Client: What surface does this antibody Fv cover? Its target is a WYL domain-containing protein from Sphingomonadaceae, possibly just one domain of it.

Target: MLFPMSEPRKILSLQPSTKTPEEREAEALALLTLAIGRKQCVRWTYNEVDMEAAPQAVYLKKESLYCDAVVTHRNGVKSKELKLGSFRLSGLKGIKLSENGSELWPDIQLSDGRYGVIIAAWGQT

Starting design: VH: QVQLQQSGAEVMKPGASVKISCKGTGYNFNFHLVEWVKQRPGHGLERIGEILPLAGVTNYNEKFRGKATFTADKSSKTAYMQLSSLTSEDSAVYYCARAPLLTLTLEYWGQGTSVTVSS VL: DVLMTQTPLSLPVSLGDQASISCRSSQSLVDSVGNNDLEWYLQKPGQSPKLLIYKASNRASGVPDRFSGSGSGTDFTLKISRVEAEDLGVYYCFQIYTRPPTFGGGTKLEIK

Predicted structure:
């Protein structure tokens, strides 16, 4: 059913600017790749937790994109113990670069077969 | 095919501001970095910083923070650098260049924009 | 900041000579996976710079094989086996190991 023609239409000029899931994922991939290449941390929300993290690698596994990263802060609180975590890109919300520098996680094994197809990783260009 | 076309030469007075443009064609403008480089006569090349048009994200060499401001217009595929509070030390040729996301490699360069600051 | 020192500042040559340009960094440019984050650029008279070499030794697309890069850590060399007229200009090394990325001061390759 078409709605009646009404006076335009600032609402219509605002045609939904919501990005598709693919567009959001492409943006996250671009920002994470940039962060890895510039040795910067990122901030995002994951499972309703605001995180700051040092990304280490972005890779394709079983048709899904993942980022391995070390979370340094959760909800503004510094992590007591640093661990390498795996995060599906589709689950990351509000990703942005941090001004804080990142460091290489010394225990990461980039040759491990679990990484599937690496798209971006620390030191690989 | 990839082209970076910069705006023309500028002659400016001390204390003024100037805005230099860089239009990128022949590639997906939003997904590639625009890097800015300064070349003063006799001083070689100096990297200023970068902008990713897709997200408006900027990174500056700290030396230029407050001097240079980057913006980008995705619809016109044009990046801008504004230089504020001009002095004679800002007299230079300014280049834009395209870099990939993962590295700082300067793959493609604009033709340069000369800025002359004189009384 | 990482200081990049190029020598010589000016290198007069005859066409057909071998040329050698040195770049030295104030700290190692070897990244965590063993790559040297060092590049070489050529700026011909009246032109924009052009990438020649990346990762210290890899030629960029379209760069003739008479150009070769070598070195590791803090000491890098660009060699031209037989200088041609189109090779004249200013050569810059550029480190992308750490922020801010920095250029060397340049080496002018000129006739005689």
């Amino acid at each position: 059913m078409l709605f009646p023609m009404s006076e335009p239409r600032k609402i219509l000029s605002l045609q939904p600017s919501t990005k598709t899931p693919e567009e959001r994922e492409a943006e996250a991939l671009a920002l994470l790749t940039l962060a890895i290449g510039r040795k910067q941390c990122v901030r995002w929300t994951y499972n309703e937790v605001d995180m700051e993290a040092a990304p280490q690698a972005v890779y394709l596994k079983k048709e899904s994109l993942y980022c391995d990263a070390v979370v340094t802060h959760r909800n503004g609180v510094k992590s007591k113990e640093l661990k390498l975590g795996s995060f599906r890109l589709s689950g990351l919300k509000g990703i942005k670069l941090s001004e804080n520098g990142s460091e290489l996680w010394p225990d990461i094994q980039l040759s491990d077969g679990r990484y599937g197809v690496i798209i971006a990783a620390w030191g690989q260009t | 095919q990839v082209q970076l076309q910069q705006s023309g030469a500028e002659v400016m007075k001390p204390g003024a501001s100037v805005k230099i443009s860089c239009k990128g064609t022949g590639y997906n403008f939003n997904f590639h970095l625009v890097e800015w480089v300064k070349q003063r006569p006799g001083h070689g090349l100096e990297r200023i910083g970068e902008i990713l048009p897709l997200a408006g994200v900027t990174n500056y060499n700290e030396k230029f923070r407050g001097k240079a401001t980057f913006t980008a217009d995705k619809s016109s595929k044009t990046a801008y650098m504004q230089l504020s509070s001009l002095t004679s030390e800002d007299s230079a040729v300014y280049y834009c260049a395209r870099a990939p996301l993962l590295t700082l490699t300067l793959e493609y360069w604009g033709q340069g924009t000369s800025v002359t600051v004189s009384s | 900041d990482v200081l990049m020192t190029q020598t010589p500042l000016s290198l007069p040559v005859s066409l057909g000579d071998q040329a050698s340009i040195s770049c030295r960094s104030s700290q190692s440019l070897v990244d965590s996976v063993g790559n040297n984050d060092l590049e070489w650029y050529l700026q011909k008279p009246g032109q924009s710079p052009k990438l020649l070499i990346y990762k210290a030794s890899n030629r960029a697309s379209g760069v003739p094989d008479r150009f070769s890069g070598s070195g590791s850590g803090t000491d890098f060399t660009l060699k031209i086996s037989r200088v041609e007229a189109e090779d004249l200009g200013v050569y810059y090394c550029f480190q992308i190991y750490t922020r801010p990325p920095t250029f060397g001061g340049g080496t002018k390759l000129e006739i005689k």

Consultant: It covers a helix running from target Ala26 to Arg38, the loop just beyond it, and the C-terminal tail. H: and L: mark the binder's heavy and light chains, each numbered sequentially. Every structure and outcome here reflects a model's prediction rather than an experiment.

Client: In CDR-H3, H:Leu101 lies against target Ala30, Thr33 and Leu34, with a backbone hydrogen bond to Arg38. Can I order H:L101I without worrying about losing binding?

Consultant: No, predicted binding drops sharply, and the variant has no reliable pose. Isoleucine is just as hydrophobic but branches nearer the backbone, so it probably fits the helix less well.

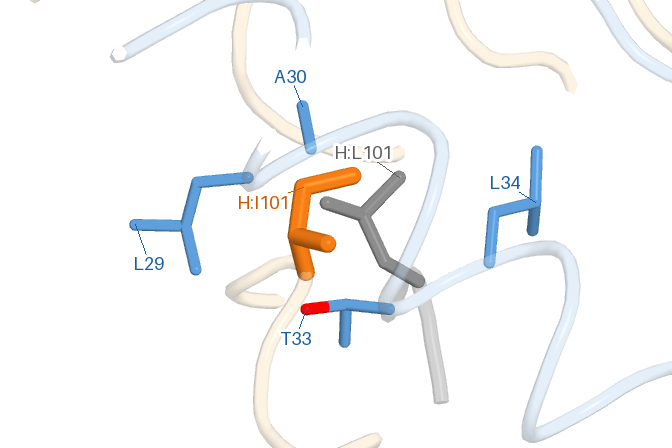
H:L101I beside target Leu29, Ala30, Thr33 and Leu34, with the old side chain gray, the new one orange and target residues blue. Throughout, dashed lines are the polar contacts of just the one model drawn; some don't hold up in repeat predictions, and the text doesn't count them.

Client: H:Leu54, in CDR-H2, rests on target Glu27. Is the H:L54Y variant a stronger binder?

Consultant: No, it is predicted to be far weaker, and its placement is uncertain. A rigid phenol ring may be too bulky for this spot on the helix.

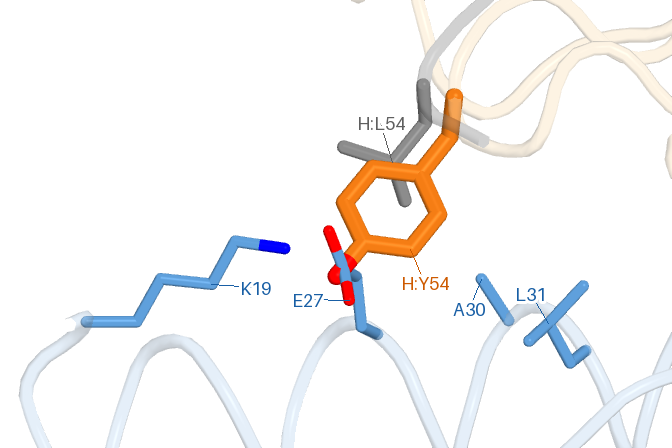
H:L54Y laid onto the parent's pose, with target Lys19, Glu27, Ala30 and Leu31.

Client: H:Leu33, in CDR-H1, meets target Leu34. Does H:L33Y leave binding better or worse than in the parent sequence?

Consultant: Much worse, by prediction, with no dependable binding geometry. Tyrosine plausibly crowds a close leucine-to-leucine contact and brings a hydroxyl that needs a partner.

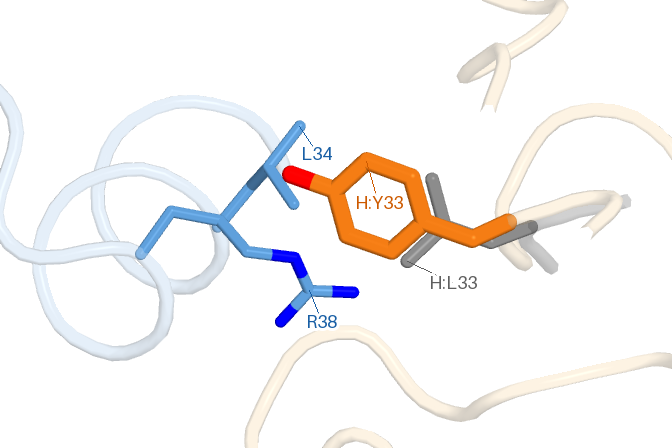
H:L33Y overlaid on the parent's pose, with target Leu34 and Arg38.

Client: Back to H:Leu54 and its contact with target Glu27. What's the verdict on H:L54R?

Consultant: Strongly unfavorable: expected binding is much weaker, and no clear pose emerges. Arginine could in principle pair with glutamate, but the result suggests that a compact nonpolar side chain matters more here.

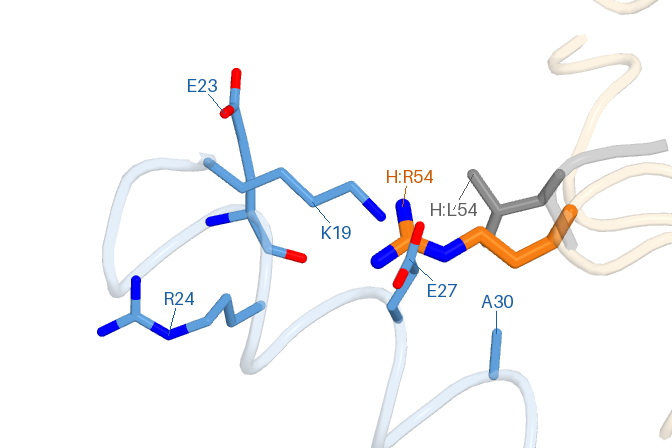
H:L54R placed on the parent's pose, with target Lys19, Glu23, Arg24, Glu27 and Ala30.

Client: H:Leu52, in CDR-H2, only grazes target Leu31 and Leu34. Does binding rise after H:L52N?

Consultant: No, computed binding falls steeply, leaving no trustworthy arrangement. Even a light contact may help shield those leucines from water, a job that suits a polar amide poorly.

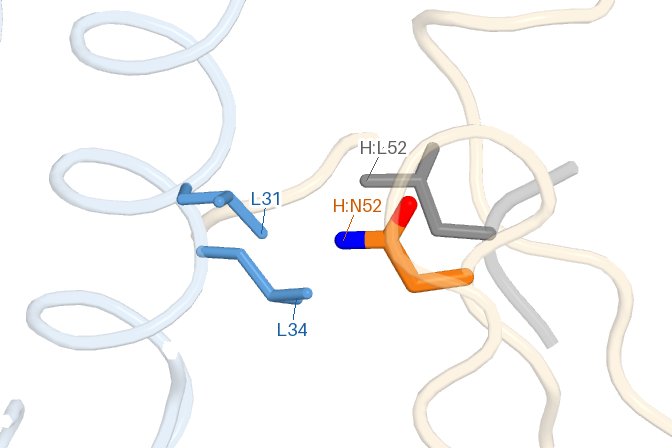
H:L52N superimposed on the parent's pose, with target Leu31 and Leu34.

Client: In the same loop, H:Val57 brushes target Leu31, Leu34 and Leu97. Can I safely order H:V57L?

Consultant: No, binding likely drops a long way, and the model cannot place the variant with confidence. A longer hydrophobic side chain might seem to suit those leucines, but perhaps room is short or the loop depends on valine's shape.

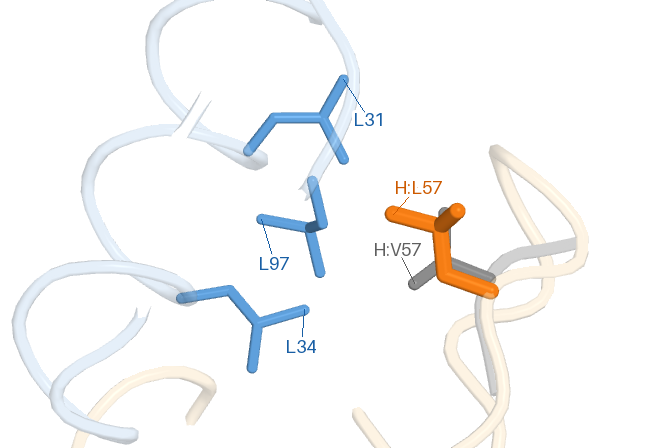
H:V57L laid onto the parent's pose, with target Leu31, Leu34 and Leu97.

Client: H:Thr103, in CDR-H3, touches target Thr125 and makes a backbone hydrogen bond to Arg38. Does H:T103V bind more strongly?

Consultant: Yes, it is predicted to, and it becomes the parent sequence. Valine keeps the Thr125 contact, although the hydrogen bond disappears. Replacing a hydroxyl with a methyl preserves the branched shape and may make the side chain easier to bury.

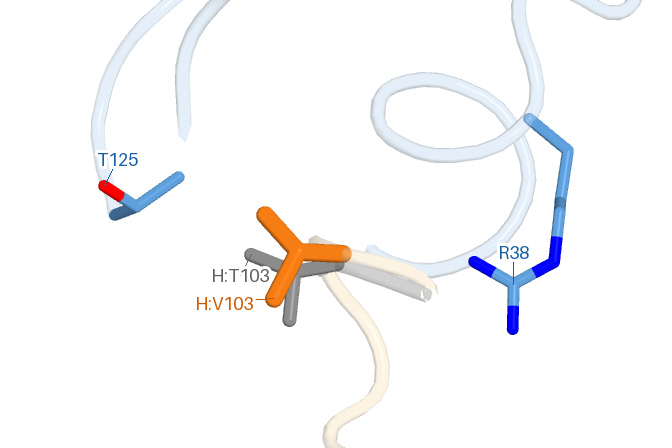
H:T103V with target Arg38 and Thr125.

Client: Take H:Leu54 again, which sits on target Glu27 in the starting design. Is H:L54F better or worse than the parent sequence?

Consultant: Worse, in the prediction. Phenylalanine contacts target Glu27, Ala30 and Leu31, while H:Phe31 picks up Glu27 and H:Val57 settles against Leu97. More contacts need not mean a better fit. All three larger replacements fare worse, which points to a preference for leucine's size and shape.

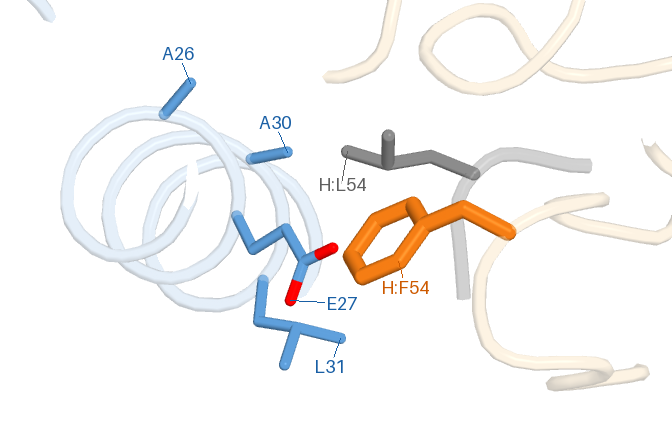
H:L54F with target Ala26, Glu27, Ala30 and Leu31.

Client: L:Arg99, in CDR-L3, hydrogen-bonds to target Gln40. How do you judge L:R99L?

Consultant: Favorable: modelled binding is stronger, so it joins H:T103V in the parent sequence. Leucine gives up the Gln40 bond and leans on target Arg38. It probably helps by removing a positive charge near target Arg38 and Lys39 while offering a nonpolar surface to the arginine's long side chain.

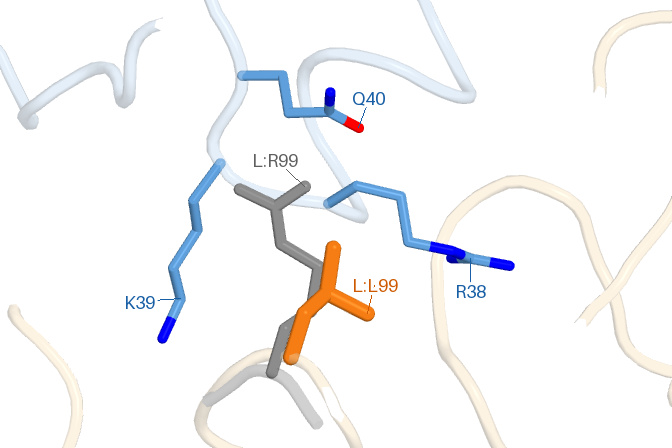
L:R99L with target Arg38, Lys39 and Gln40.

Client: H:Asn30, in CDR-H1, has no lasting contact with the target. Does H:N30R raise binding?

Consultant: No, predicted binding falls. Arginine finds no steady partner on the target either, so the contacts don't explain the loss.

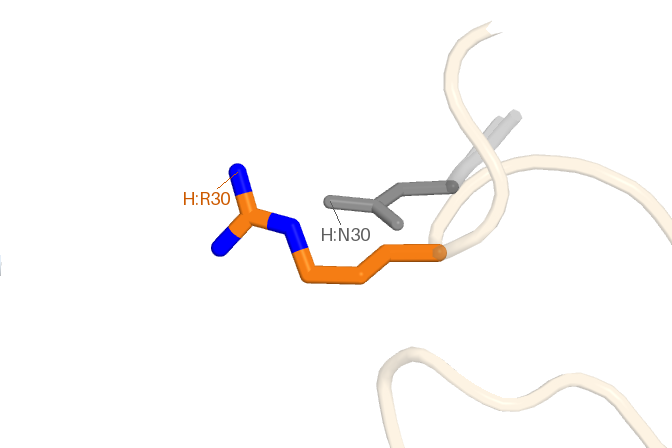
H:N30R, with no target residue near enough to draw.

Client: L:Ile96, in CDR-L3, also makes no consistent target contact. Can I order L:I96T without losing binding?

Consultant: Yes, binding is expected to hold steady. Threonine likewise stays clear of the target, which may be why the added polarity is tolerated. With no gain, the parent sequence keeps isoleucine.

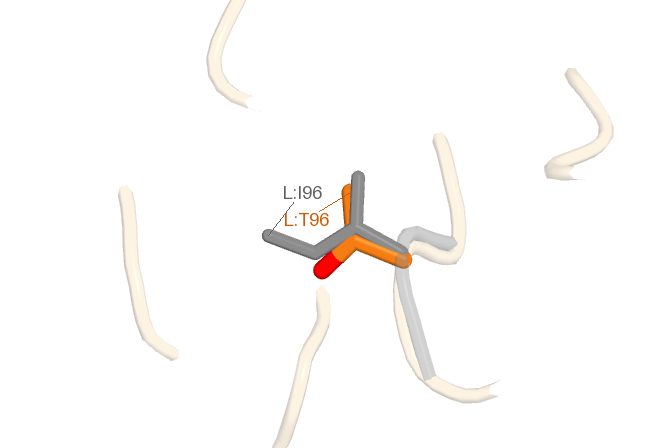
L:I96T, with no target residue within drawing range.

Client: L:Val33, in CDR-L1, lies against target Gly123. Is the L:V33K variant a stronger binder?

Consultant: No, it is modelled as weaker. Lysine still touches Gly123 and H:Leu102 gains contact with target Thr125, but L:Ser32 no longer presses on target Leu104. A long, charged side chain may disturb the loop's fit against this largely nonpolar patch.

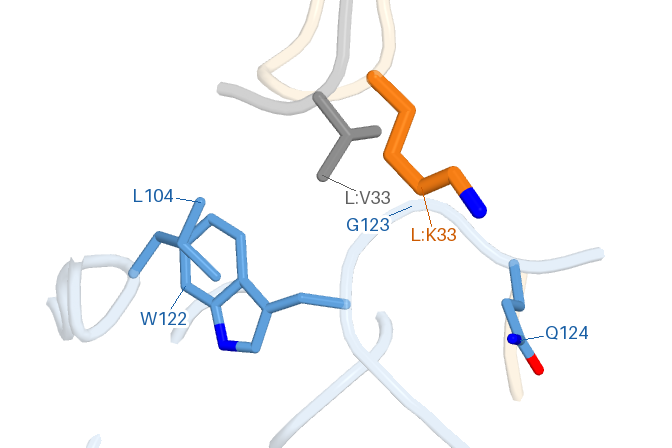
L:V33K with target Leu104, Trp122, Gly123 and Gln124.

Client: H:Glu107, in CDR-H3, has no stable contact with the target. Does H:E107D leave binding better or worse?

Consultant: Better, by prediction, and it enters the parent sequence. Aspartate makes no steady contact itself, yet the interface shifts. H:Phe31 gains target Leu29, H:Leu52 gains Ala30, and H:Leu54 gains Ala26. Meanwhile H:Leu102 leaves target Thr33, and two hydrogen bonds go: from the H:Leu101 backbone to target Arg38, and from L:Asn35 to the target Gly123 backbone. The shorter acid may adjust CDR-H3 and reseat the heavy chain on the helix.

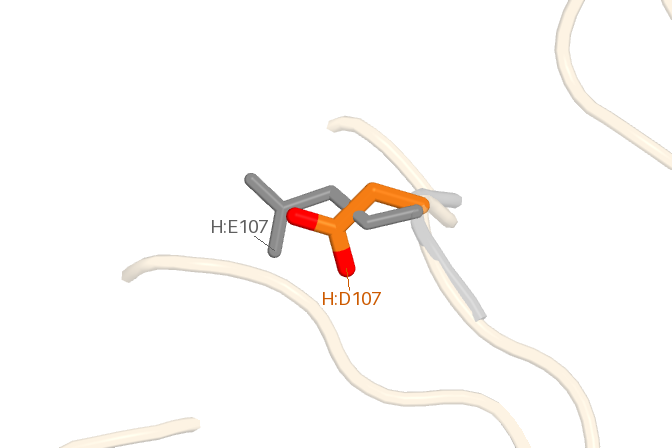
H:E107D, with no target residue close enough to show.

Client: L:Pro101, in CDR-L3, just skims target Arg38. What's the verdict on L:P101S?

Consultant: Indifferent: computed binding shows no real change, and the parent sequence keeps proline. Serine is similarly marginal to Arg38. L:Lys55 gains contact with target Thr125, while L:Tyr97 loses its backbone hydrogen bond to target Lys39, and these shifts may offset each other.

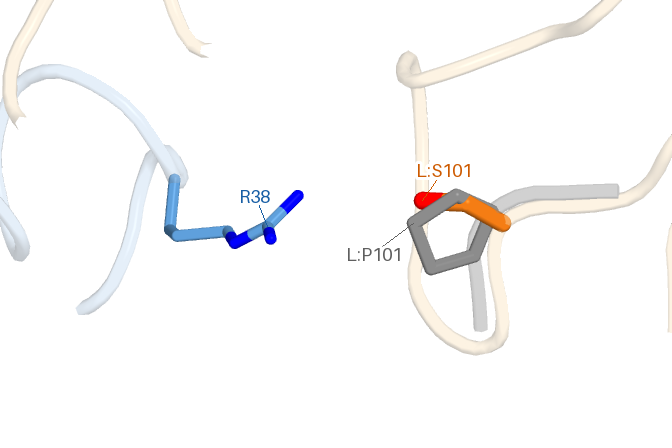
L:P101S with target Arg38.

Client: Which design comes out best overall?

Consultant: The one carrying H:T103V/H:E107D/L:R99L. It is predicted to bind far better than the starting design, with a confidently modelled interface.

Its sequence is: VH: QVQLQQSGAEVMKPGASVKISCKGTGYNFNFHLVEWVKQRPGHGLERIGEILPLAGVTNYNEKFRGKATFTADKSSKTAYMQLSSLTSEDSAVYYCARAPLLVLTLDYWGQGTSVTVSS VL: DVLMTQTPLSLPVSLGDQASISCRSSQSLVDSVGNNDLEWYLQKPGQSPKLLIYKASNRASGVPDRFSGSGSGTDFTLKISRVEAEDLGVYYCFQIYTLPPTFGGGTKLEIK

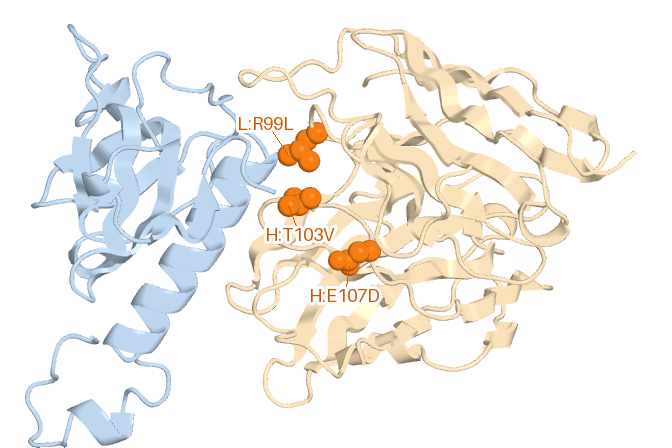
The whole final complex, with the target pale blue, the binder pale orange and side chains that differ from the start as orange spheres.

Client: So what does this target want from a binder?

Consultant: The predictions favor closely fitted hydrophobic side chains along the helix. H:Phe31 covers target Ala26, Leu29 and Ala30, and H:Leu101 covers Ala30, Thr33 and Leu34. H:Leu33, H:Leu52, H:Leu54 and H:Val57 complete that surface, and each does better than every replacement tried.

At the helix's end, the modelled interface places acids against the target's positive charges. H:Glu35 and H:Glu50 form salt bridges with Arg38, and L:Asp37 forms one with Lys39, though no substitution tests them. Nearby, L:Leu99 is favored over arginine. Toward the target's tail, the preference is for small nonpolar side chains: H:Val103 on Thr125, and L:Val33 on Leu104, Trp122 and Gly123. Away from direct contact, the shorter acid H:Asp107 is preferred.

The predictions argue against extra bulk at H:33, H:54 and H:57, branching near the backbone at H:101, a polar amide at H:52, and positive charge at H:30, H:54, L:33 and L:99.